The starting design is an antibody Fv modeled against ribonuclease VapC from Gemmatimonadota. Its heavy chain (HC) and light chain (LC) straddle a surface loop of the target, and residues are numbered sequentially along each chain.

Target: MIPAGTPILLDTNILIYLARGGAASERLEARFGLRSRPLTPWISVVTVGEMLAFAERNSWGRRRVDAMQQLISELVVVDIRTDAVLHAYAAVDTHMTRAGTRMDQQNDVWIAATASAMGAVLLTTDRDFDPLHPTHLKREWIDPQSLS

Starting Fv: VH: QVQLQQSDAELVKPGASVKISCKASGYTFNDYQFHWVKQKPEQGLEWIGYINLYNGFTKYNEKFKGKATLTADKSSSTAYMQLNSLTSEDSAVYFCKMRQLIYWGQGTTLTVSS VL: DIVMTQSQKFMSTSLGNRVSVTCKASQNVITPVAWFQQKPGQSPKTLIYSASKRYSGVPDRFTGSGSGTDFTLTINNVQSEDLAEYFCQQVYNSPYTFGGGTKLEIK

Co-folded model of the target and the binder:
């Protein structure tokens, strides 16, 4: 599937599946080995913000928030302030504009830029990344129905 | 090539404290979790805890809370484990490991002797 | 705490044989199980992650299998350098507990 030495970056929806647990989390672990891979999965700092907002919108209690923060702490959080990520953002945004395709959410541009700059495979349930694959980023698309 | 180099063996008296280091060379961005493992002679392995070098988050086996304190220096890619109030039961080899590496640290032998 | 049990403490085999080391978890751990090799006087070295996936550089004669509670490390075509102790570890829930180990002897 994805070679053990290849970094994986998780989009926010994948992280939500992992935080919720159950069958979806078990299928992701079986397929990708996210908890036990030699290289710890990565997330963008933007994804951390999205997870915090998701918890607020869904009125998560302290125990659920603590569990989410524990999951995040077990991952590698990649900052967006580096020159590599900033330049990747410009490249991704320009490509999408020239192709006449827009991402629905600007945070997705930052997530794609992070994966691109870091040479990671983006693991996602979102088709919005398809126009960038494989030239500007590598992505593994996961059918949400395959996780049920 | 990423390698983990641990500090030298220690011979200490009961009641003392010791600080063991584990320095990673070669990489800083792929995995920031430094795990610590205790092995007594002819016994199994016990997981002590880990520290995330990137954000300082620690997780401990409850058995070692109060005994072990995990710290790190991100600028030198070095993790530390301090063991407090040493007794003969703390005499062991202590390993550090990063999940991405096949090879563990070489181990640090601690001998607590009066 | 999740208890990982390796019921066989010692195993003996001959060069070229196939041997299987078993590990049972006290509760469902899905697939986050690793296997380690420790040769006498050396630090451990990792072989398998996610129950069945080899680290790069590990010979393909080492295979892992299982999910849930029952896990197996199989060594095909045993070589003299496979003289070691083998441990399983679950990395599903903290504390990340190890099995007691299985010492493999080669006649």
């Amino acid at each position: 599937m994805i070679p053990a030495g290849t970094p994986i970056l998780l989009d926010t929806n994948i992280l939500i599946y992992l935080a919720r647990g159950g069958a979806a989390s078990e299928r992701l672990e079986a397929r990708f080995g996210l908890r036990s891979r030699p290289l710890t999965p990565w997330i963008s700092v933007v994804t951390v913000g999205e997870m915090l907002a998701f918890a607020e919108r869904n009125s998560w209690g302290r125990r659920r928030v603590d569990a989410m923060q524990q999951l995040i702490s077990e991952l590698v959080v990649v900052d967006i302030r580096t020159d590599a990520v900033l330049h990747a953002y410009a490249a991704v945004d320009t490509h999408m504009t020239r192709a006449g395709t827009r991402m629905d959410q600007q945070n997705d541009v930052w997530i794609a830029a992070t994966a691109s700059a870091m040479g990671a495979v983006l693991l996602t349930t979102d088709r919005d990344f398809d126009p960038l694959h494989p030239t500007h980023l590598k992505r593994e698309w996961i059918d949400p129905q395959s996780l049920s | 090539q990423v390698q983990l180099q641990q500090s030298d063996a220690e011979l200490v008296k009961p009641g003392a404290s010791v600080k063991i280091s584990c320095k990673a060379s070669g990489y800083t961005f792929n995995d920031y979790q430094f795990h610590w493992v205790k092995q007594k002679p002819e016994q199994g392995l016990e997981w002590i805890g880990y520290i995330n070098l990137y954000n300082g988050f620690t997780k401990y086996n409850e058995k070692f809370k109060g005994k072990a304190t995990l710290t790190a220096d991100k600028s030198s890619s070095t993790a530390y484990m301090q063991l407090n109030s040493l007794t003969s039961e703390d005499s062991a080899v202590y390993f550090c490991k990063m999940r991405q590496l096949i090879y563990w640290g070489q181990g640090t032998t601690l001998t607590v002797s009066s | 705490d999740i208890v990982m049990t390796q019921s066989q403490k010692f195993m003996s085999t001959s060069l070229g044989n196939r041997v299987s080391v078993t590990c049972k978890a006290s509760q469902n751990v899905i697939t986050p199980v690793a296997w380690f090799q420790q040769k006498p006087g050396q630090s451990p070295k990792t072989l398998i992650y996610s129950a069945s996936k080899r680290y790069s550089g590990v010979p393909d004669r080492f295979t892992g299998s299982g999910s849930g509670t029952d896990f197996t490390l199989t060594i095909n075509n045993v070589q003299s350098e496979d003289l070691a102790e083998y441990f399983c570890q679950q990395v599903y829930n903290s504390p990340y507990t190890f099995g007691g180990g299985t010492k493999l002897e080669i006649k």

HC CDR-H3 and the LC meet the target loop from Gly33 to Pro41, with CDR-H1 at its far end. CDR-H2 covers the helix end and strand from Gln70 to Val77, while CDR-L1 rests on the helix bearing Glu26 and Glu29. All structures and effects come from a prediction model, and none has been confirmed experimentally. Each mutant is compared with the parent sequence, meaning the best design up to that point.

The HC R99Q+Q100W mutant probably binds the target far worse. In the parent, these CDR-H3 residues hold the central loop: Arg99 hydrogen-bonds to the backbone of target Arg35 and Arg37, and Gln100 lies against Pro38 and Leu39. The mutant cannot be placed reliably, perhaps because glutamine lacks arginine's reach or tryptophan crowds the loop.

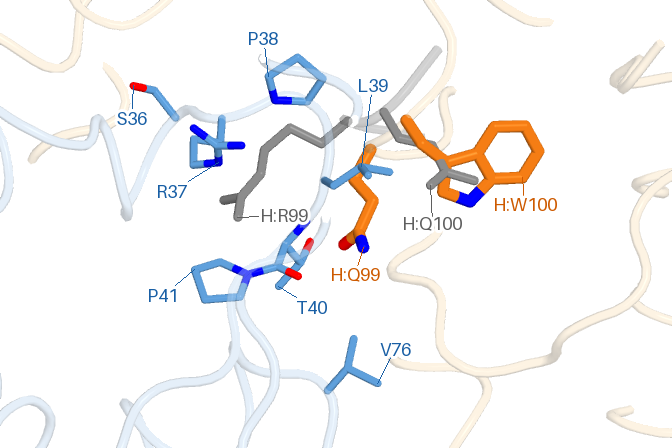
HC R99Q+Q100W overlaid on the parent pose near target Arg37, Pro38 and Leu39, with old side chains gray, new ones orange and target residues blue. Only one of the repeated predictions is pictured each time, with dashes for its possible hydrogen bonds; only those that persist from model to model count as bonds in the text.

In the HC Y54F + LC Y55F mutant, predicted recognition of the target is much poorer. HC Tyr54 normally rests on target Val77 and hydrogen-bonds to its backbone, while LC Tyr55 covers Pro38. Only hydroxyl groups are removed, yet the pose becomes uncertain, suggesting that at least one matters.

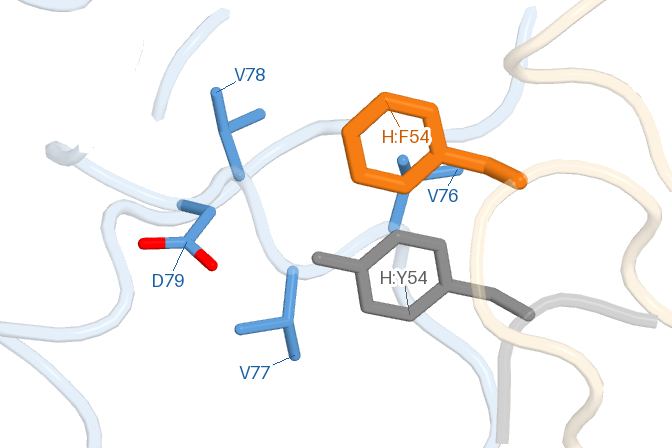
HC Y54F beside target Val76 and Val77.

The modeled complex suggests that HC N30T + LC T31S loosens binding. HC Asn30 contacts target Leu39 and Trp42, whereas LC Thr31 only grazes Glu29 and Ala30. Branched threonine may fit poorly at HC 30, although no dependable pose is available to show this.

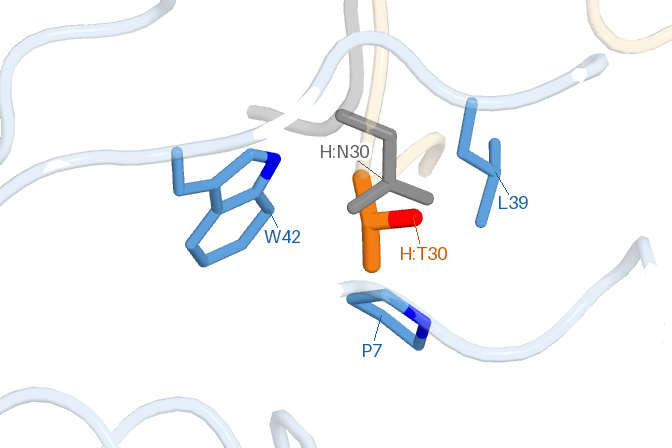
HC N30T beside target Leu39 and Trp42.

For HC Q33D+N52D, the prediction is far worse binding, with no settled pose. The parent amides hydrogen-bond to the backbone of target Glu74 and Ser73, respectively. Aspartate cannot ordinarily donate such bonds, and the added negative charge may be repelled by Glu74.

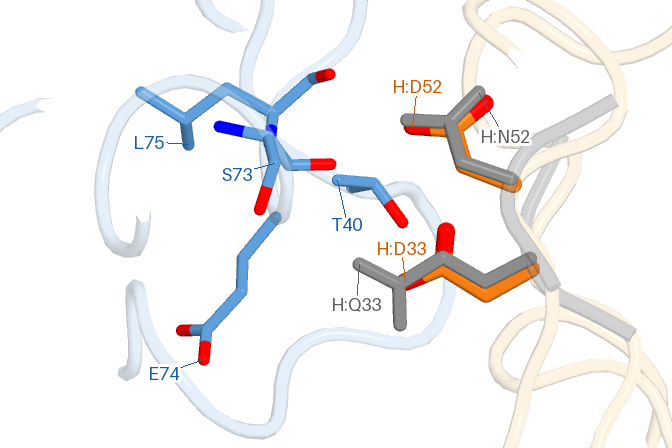
HC Q33D+N52D overlaid on the parent pose near target Ser73 and Glu74.

As for HC R99Y + LC Y55E, the binder is expected to end up binding much worse. Tyrosine is unlikely to reproduce the backbone bonds of HC Arg99, and glutamate replaces the LC ring over target Pro38 with a charge. Either could explain why the complex is poorly defined.

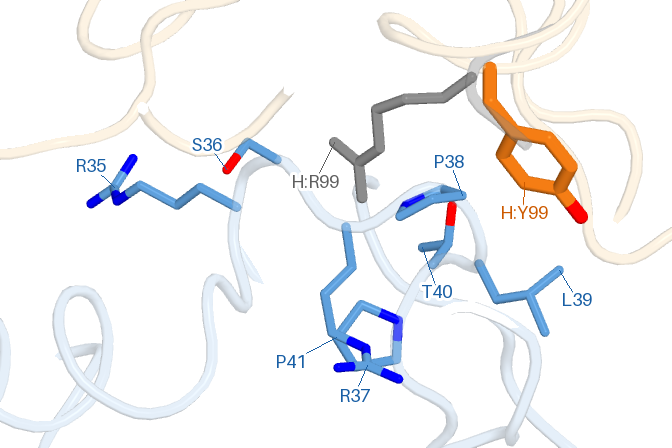
HC R99Y overlaid on the parent pose along target Arg35 to Pro41.

The HC Y50F + LC S50Y mutant probably binds far worse and finds no convincing orientation. HC Tyr50 only brushes target Glu74, but LC Ser50 hydrogen-bonds to Ser36. A bulky ring may not fit where serine approaches the loop so closely, though the lost HC hydroxyl could also contribute.

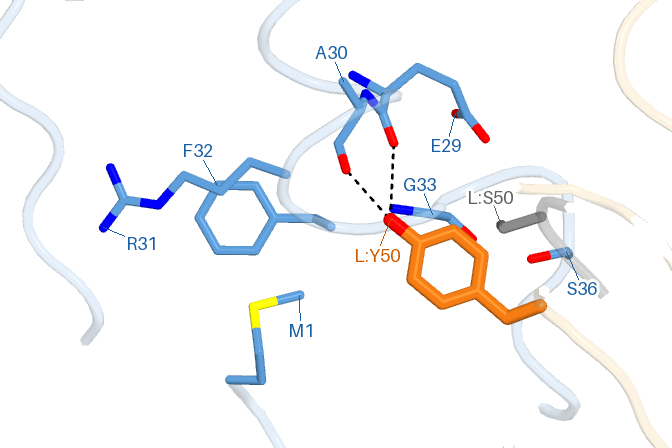
LC S50Y near target Gly33 and Ser36.

In the LC P32Y+K53S mutant, modeled recognition is poorer. Pro32 sits against target Glu29, and Lys53 skims Arg31 to Gly33. Tyrosine may be too large for the space beside Glu29, but the pose is too uncertain to tell.

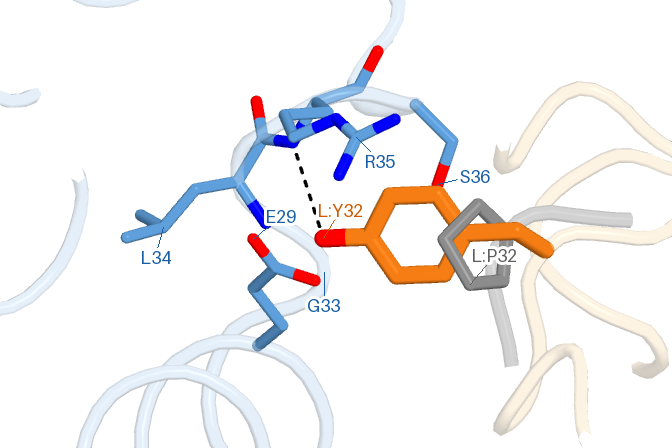
LC P32Y near target Glu29, Arg35 and Ser36.

Modeling suggests that HC N30T+D31I greatly loosens binding and leaves the placement unresolved. Besides altering Asn30, it removes the side chain through which Asp31 can hydrogen-bond to target Thr40. The drop exceeds that of the earlier N30T mutant, hinting that HC 31 prefers a polar residue.

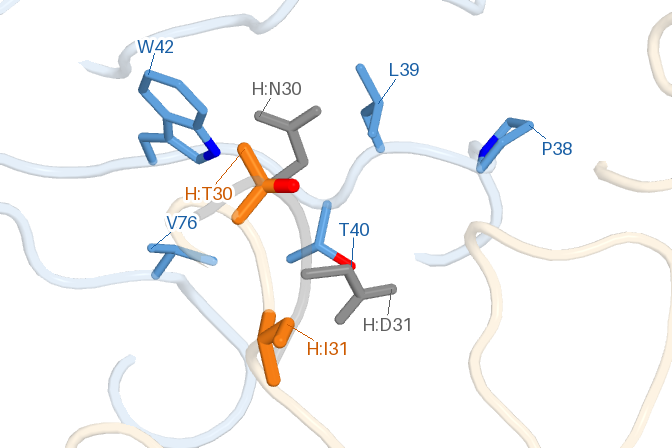
HC N30T+D31I near target Leu39, Thr40 and Trp42.

For HC N52F + LC T31N, the prediction is better binding. HC Phe52 trades a hydrogen bond to the target Ser73 backbone for packing against Thr40, Glu74 and Leu75. LC Asn31 lies against Ala30 and bonds to its backbone, where threonine hardly made contact. LC Ile30 also reaches Ala30, while HC Gln33 loses its bond to Glu74. The added nonpolar burial and new backbone bond plausibly outweigh the losses, though their shares cannot be separated. Both mutations enter the parent sequence.

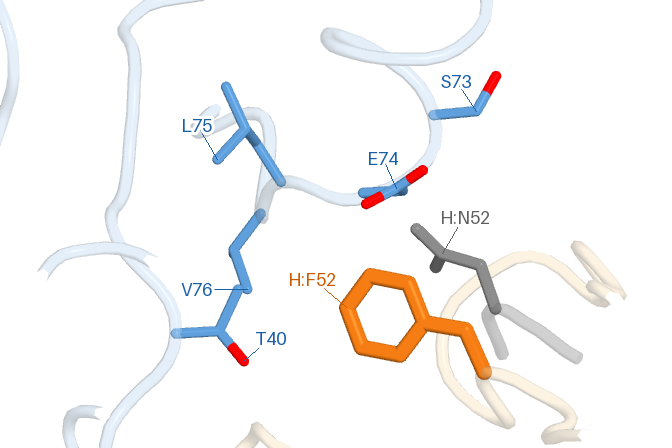
HC N52F beside target Thr40, Glu74 and Leu75.

With HC R99E + LC N31I, the binder is predicted to end up binding far worse, without a reliable pose. In the parent, HC Arg99 bonds to the backbone of target Leu34, Arg35 and Arg37. Glutamate would presumably face those carbonyls with a negative charge, and isoleucine cannot keep the side-chain bond expected of LC Asn31 at Ala30.

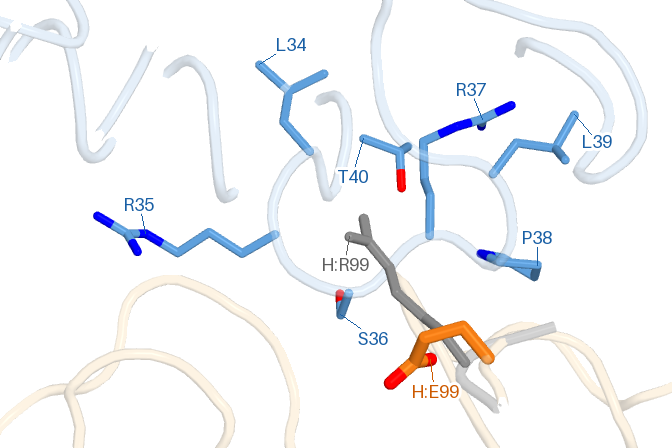
HC R99E overlaid on the parent pose near target Leu34, Arg35 and Arg37.

The HC Y50F + LC I30M mutant probably binds much worse. LC Ile30 nestles against target Glu26 and Ala30, where flexible methionine may sit less well. HC Y50F recurs in a large loss, so its hydroxyl may matter despite slight contact with Glu74. No trustworthy pose distinguishes these explanations.

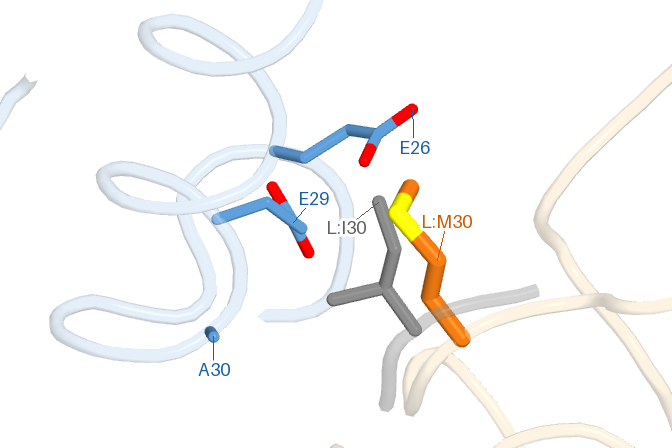
LC I30M beside target Glu26, Glu29 and Ala30.

In the HC F57Y+Q100I mutant, computed recognition is far poorer and the docking ambiguous. Phe57 lies across target Gln70, Ser73 and Glu74, and Gln100 against Pro38 and Leu39. An added hydroxyl or a branched side chain could disturb either fit, but the contacts do not establish a cause.

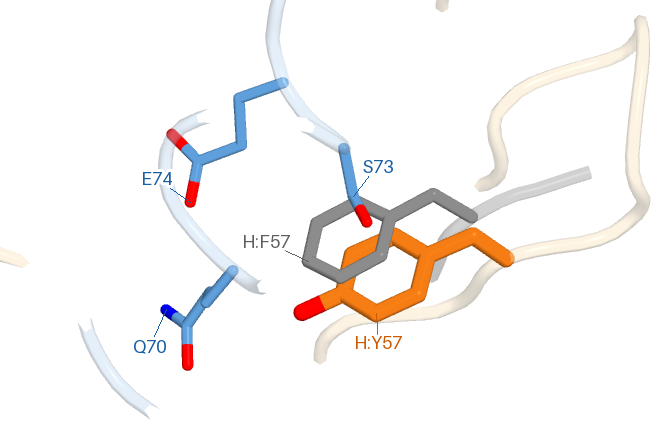
HC F57Y overlaid on the parent pose near target Gln70, Ser73 and Glu74.

The modeled complex suggests that LC P32A+K53N tightens binding. Both positions actually lose contact: Ala32 only grazes target Glu29 and Ser36, and Asn53 gives up the contact that Lys53 makes with Met1 in the parent. Meanwhile, LC Tyr92 gains packing against Arg35. Smaller side chains may let the LC settle onto the loop, which would also fit the earlier result with Tyr32. Both mutations join the parent sequence.

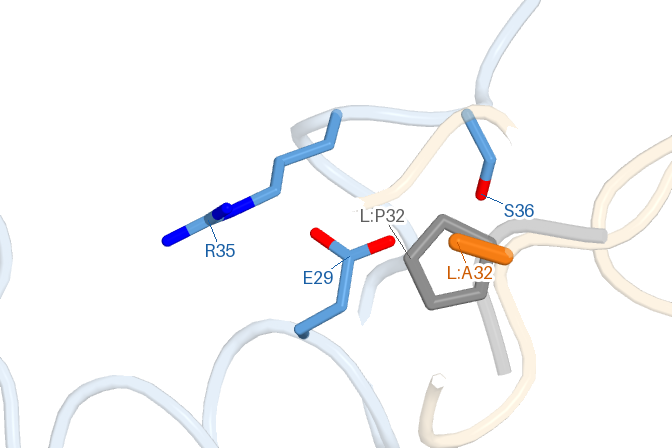
LC P32A near target Glu29, Arg35 and Ser36.

For LC N31V+Y49M, the prediction is far worse binding, with no clear pose. Valine removes the amide at target Ala30, and methionine replaces a framework ring that spans Ala4, Arg37 and Pro38. Loss of either the hydrogen bond or the flat packing surface could be responsible.

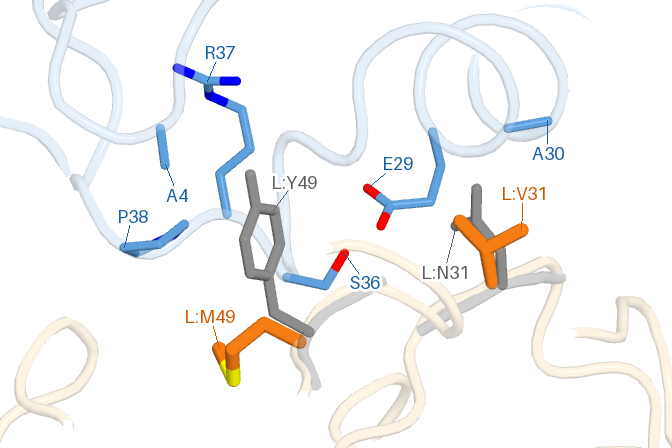
LC N31V+Y49M overlaid on the parent pose near target Ala30, Arg37 and Pro38.

As for HC N55V+F57R, the binder is expected to end up binding worse. Val55 loses the bond that Asn55 makes to the target Ser73 backbone. Arg57 bonds to the backbone of Ser73 and Leu75, but lacks the phenylalanine's packing on Gln70 and Glu74. HC Tyr54 also releases Val76 and Val77, so the new bonds apparently do not compensate for a wider loss across CDR-H2.

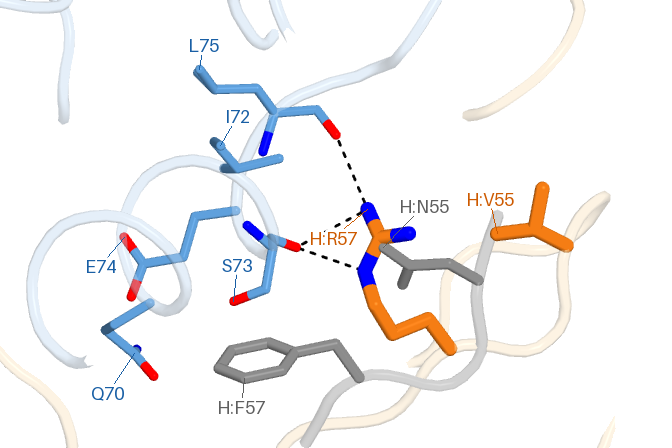
HC N55V+F57R near target Gln70, Ser73, Glu74 and Leu75.

The HC N55L + LC N93D mutant probably binds far worse and cannot be positioned with confidence. Leucine, like valine, lacks the amide with which HC Asn55 can engage the target Ser73 backbone. LC Asn93 makes only glancing contact with Arg35, and any attraction from aspartate seems insufficient.

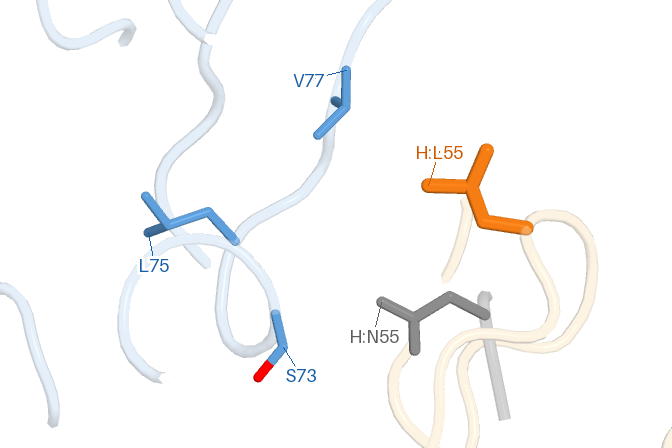
HC N55L near target Ser73, Leu75 and Val77.

The best design carries HC N52F and LC T31N+P32A+K53N. It is predicted to bind far better than the starting Fv, with a moderately confident interface in which HC Tyr50 hydrogen-bonds to target Glu74 and HC Lys59 forms a salt bridge with it.

Final Fv: VH: QVQLQQSDAELVKPGASVKISCKASGYTFNDYQFHWVKQKPEQGLEWIGYIFLYNGFTKYNEKFKGKATLTADKSSSTAYMQLNSLTSEDSAVYFCKMRQLIYWGQGTTLTVSS VL: DIVMTQSQKFMSTSLGNRVSVTCKASQNVINAVAWFQQKPGQSPKTLIYSASNRYSGVPDRFTGSGSGTDFTLTINNVQSEDLAEYFCQQVYNSPYTFGGGTKLEIK

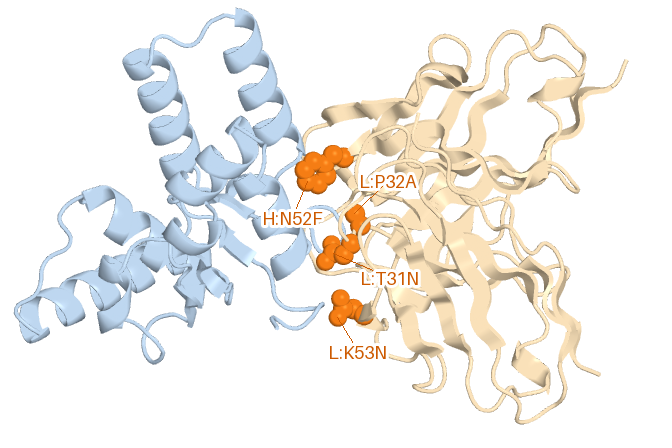
The final complex, with the target pale blue, the binder pale orange and side chains that differ from the start as orange spheres.

The predictions favor a binder that satisfies this target's exposed backbone and packs closely around it, although paired mutations leave each position's role inferred. At the central loop, they favor arginine at HC 99, glutamine at HC 100, a polar Asp31 on the HC facing Thr40, a small serine at LC 50 and tyrosines at LC 49, 55 and 92. From target Gln70 to Val77, they favor aromatic rings at HC 50, 52, 54 and 57, with the tyrosine hydroxyls retained and an amide at HC 55. At the helix around target Ala30, the preferred LC residues are isoleucine at 30, asparagine at 31 and a small alanine at 32. The changes to avoid are acidic groups facing backbone carbonyls or Glu74, extra bulk against the central loop, and aliphatic replacements for the hydrogen-bonding residues at HC 31, HC 55 and LC 31.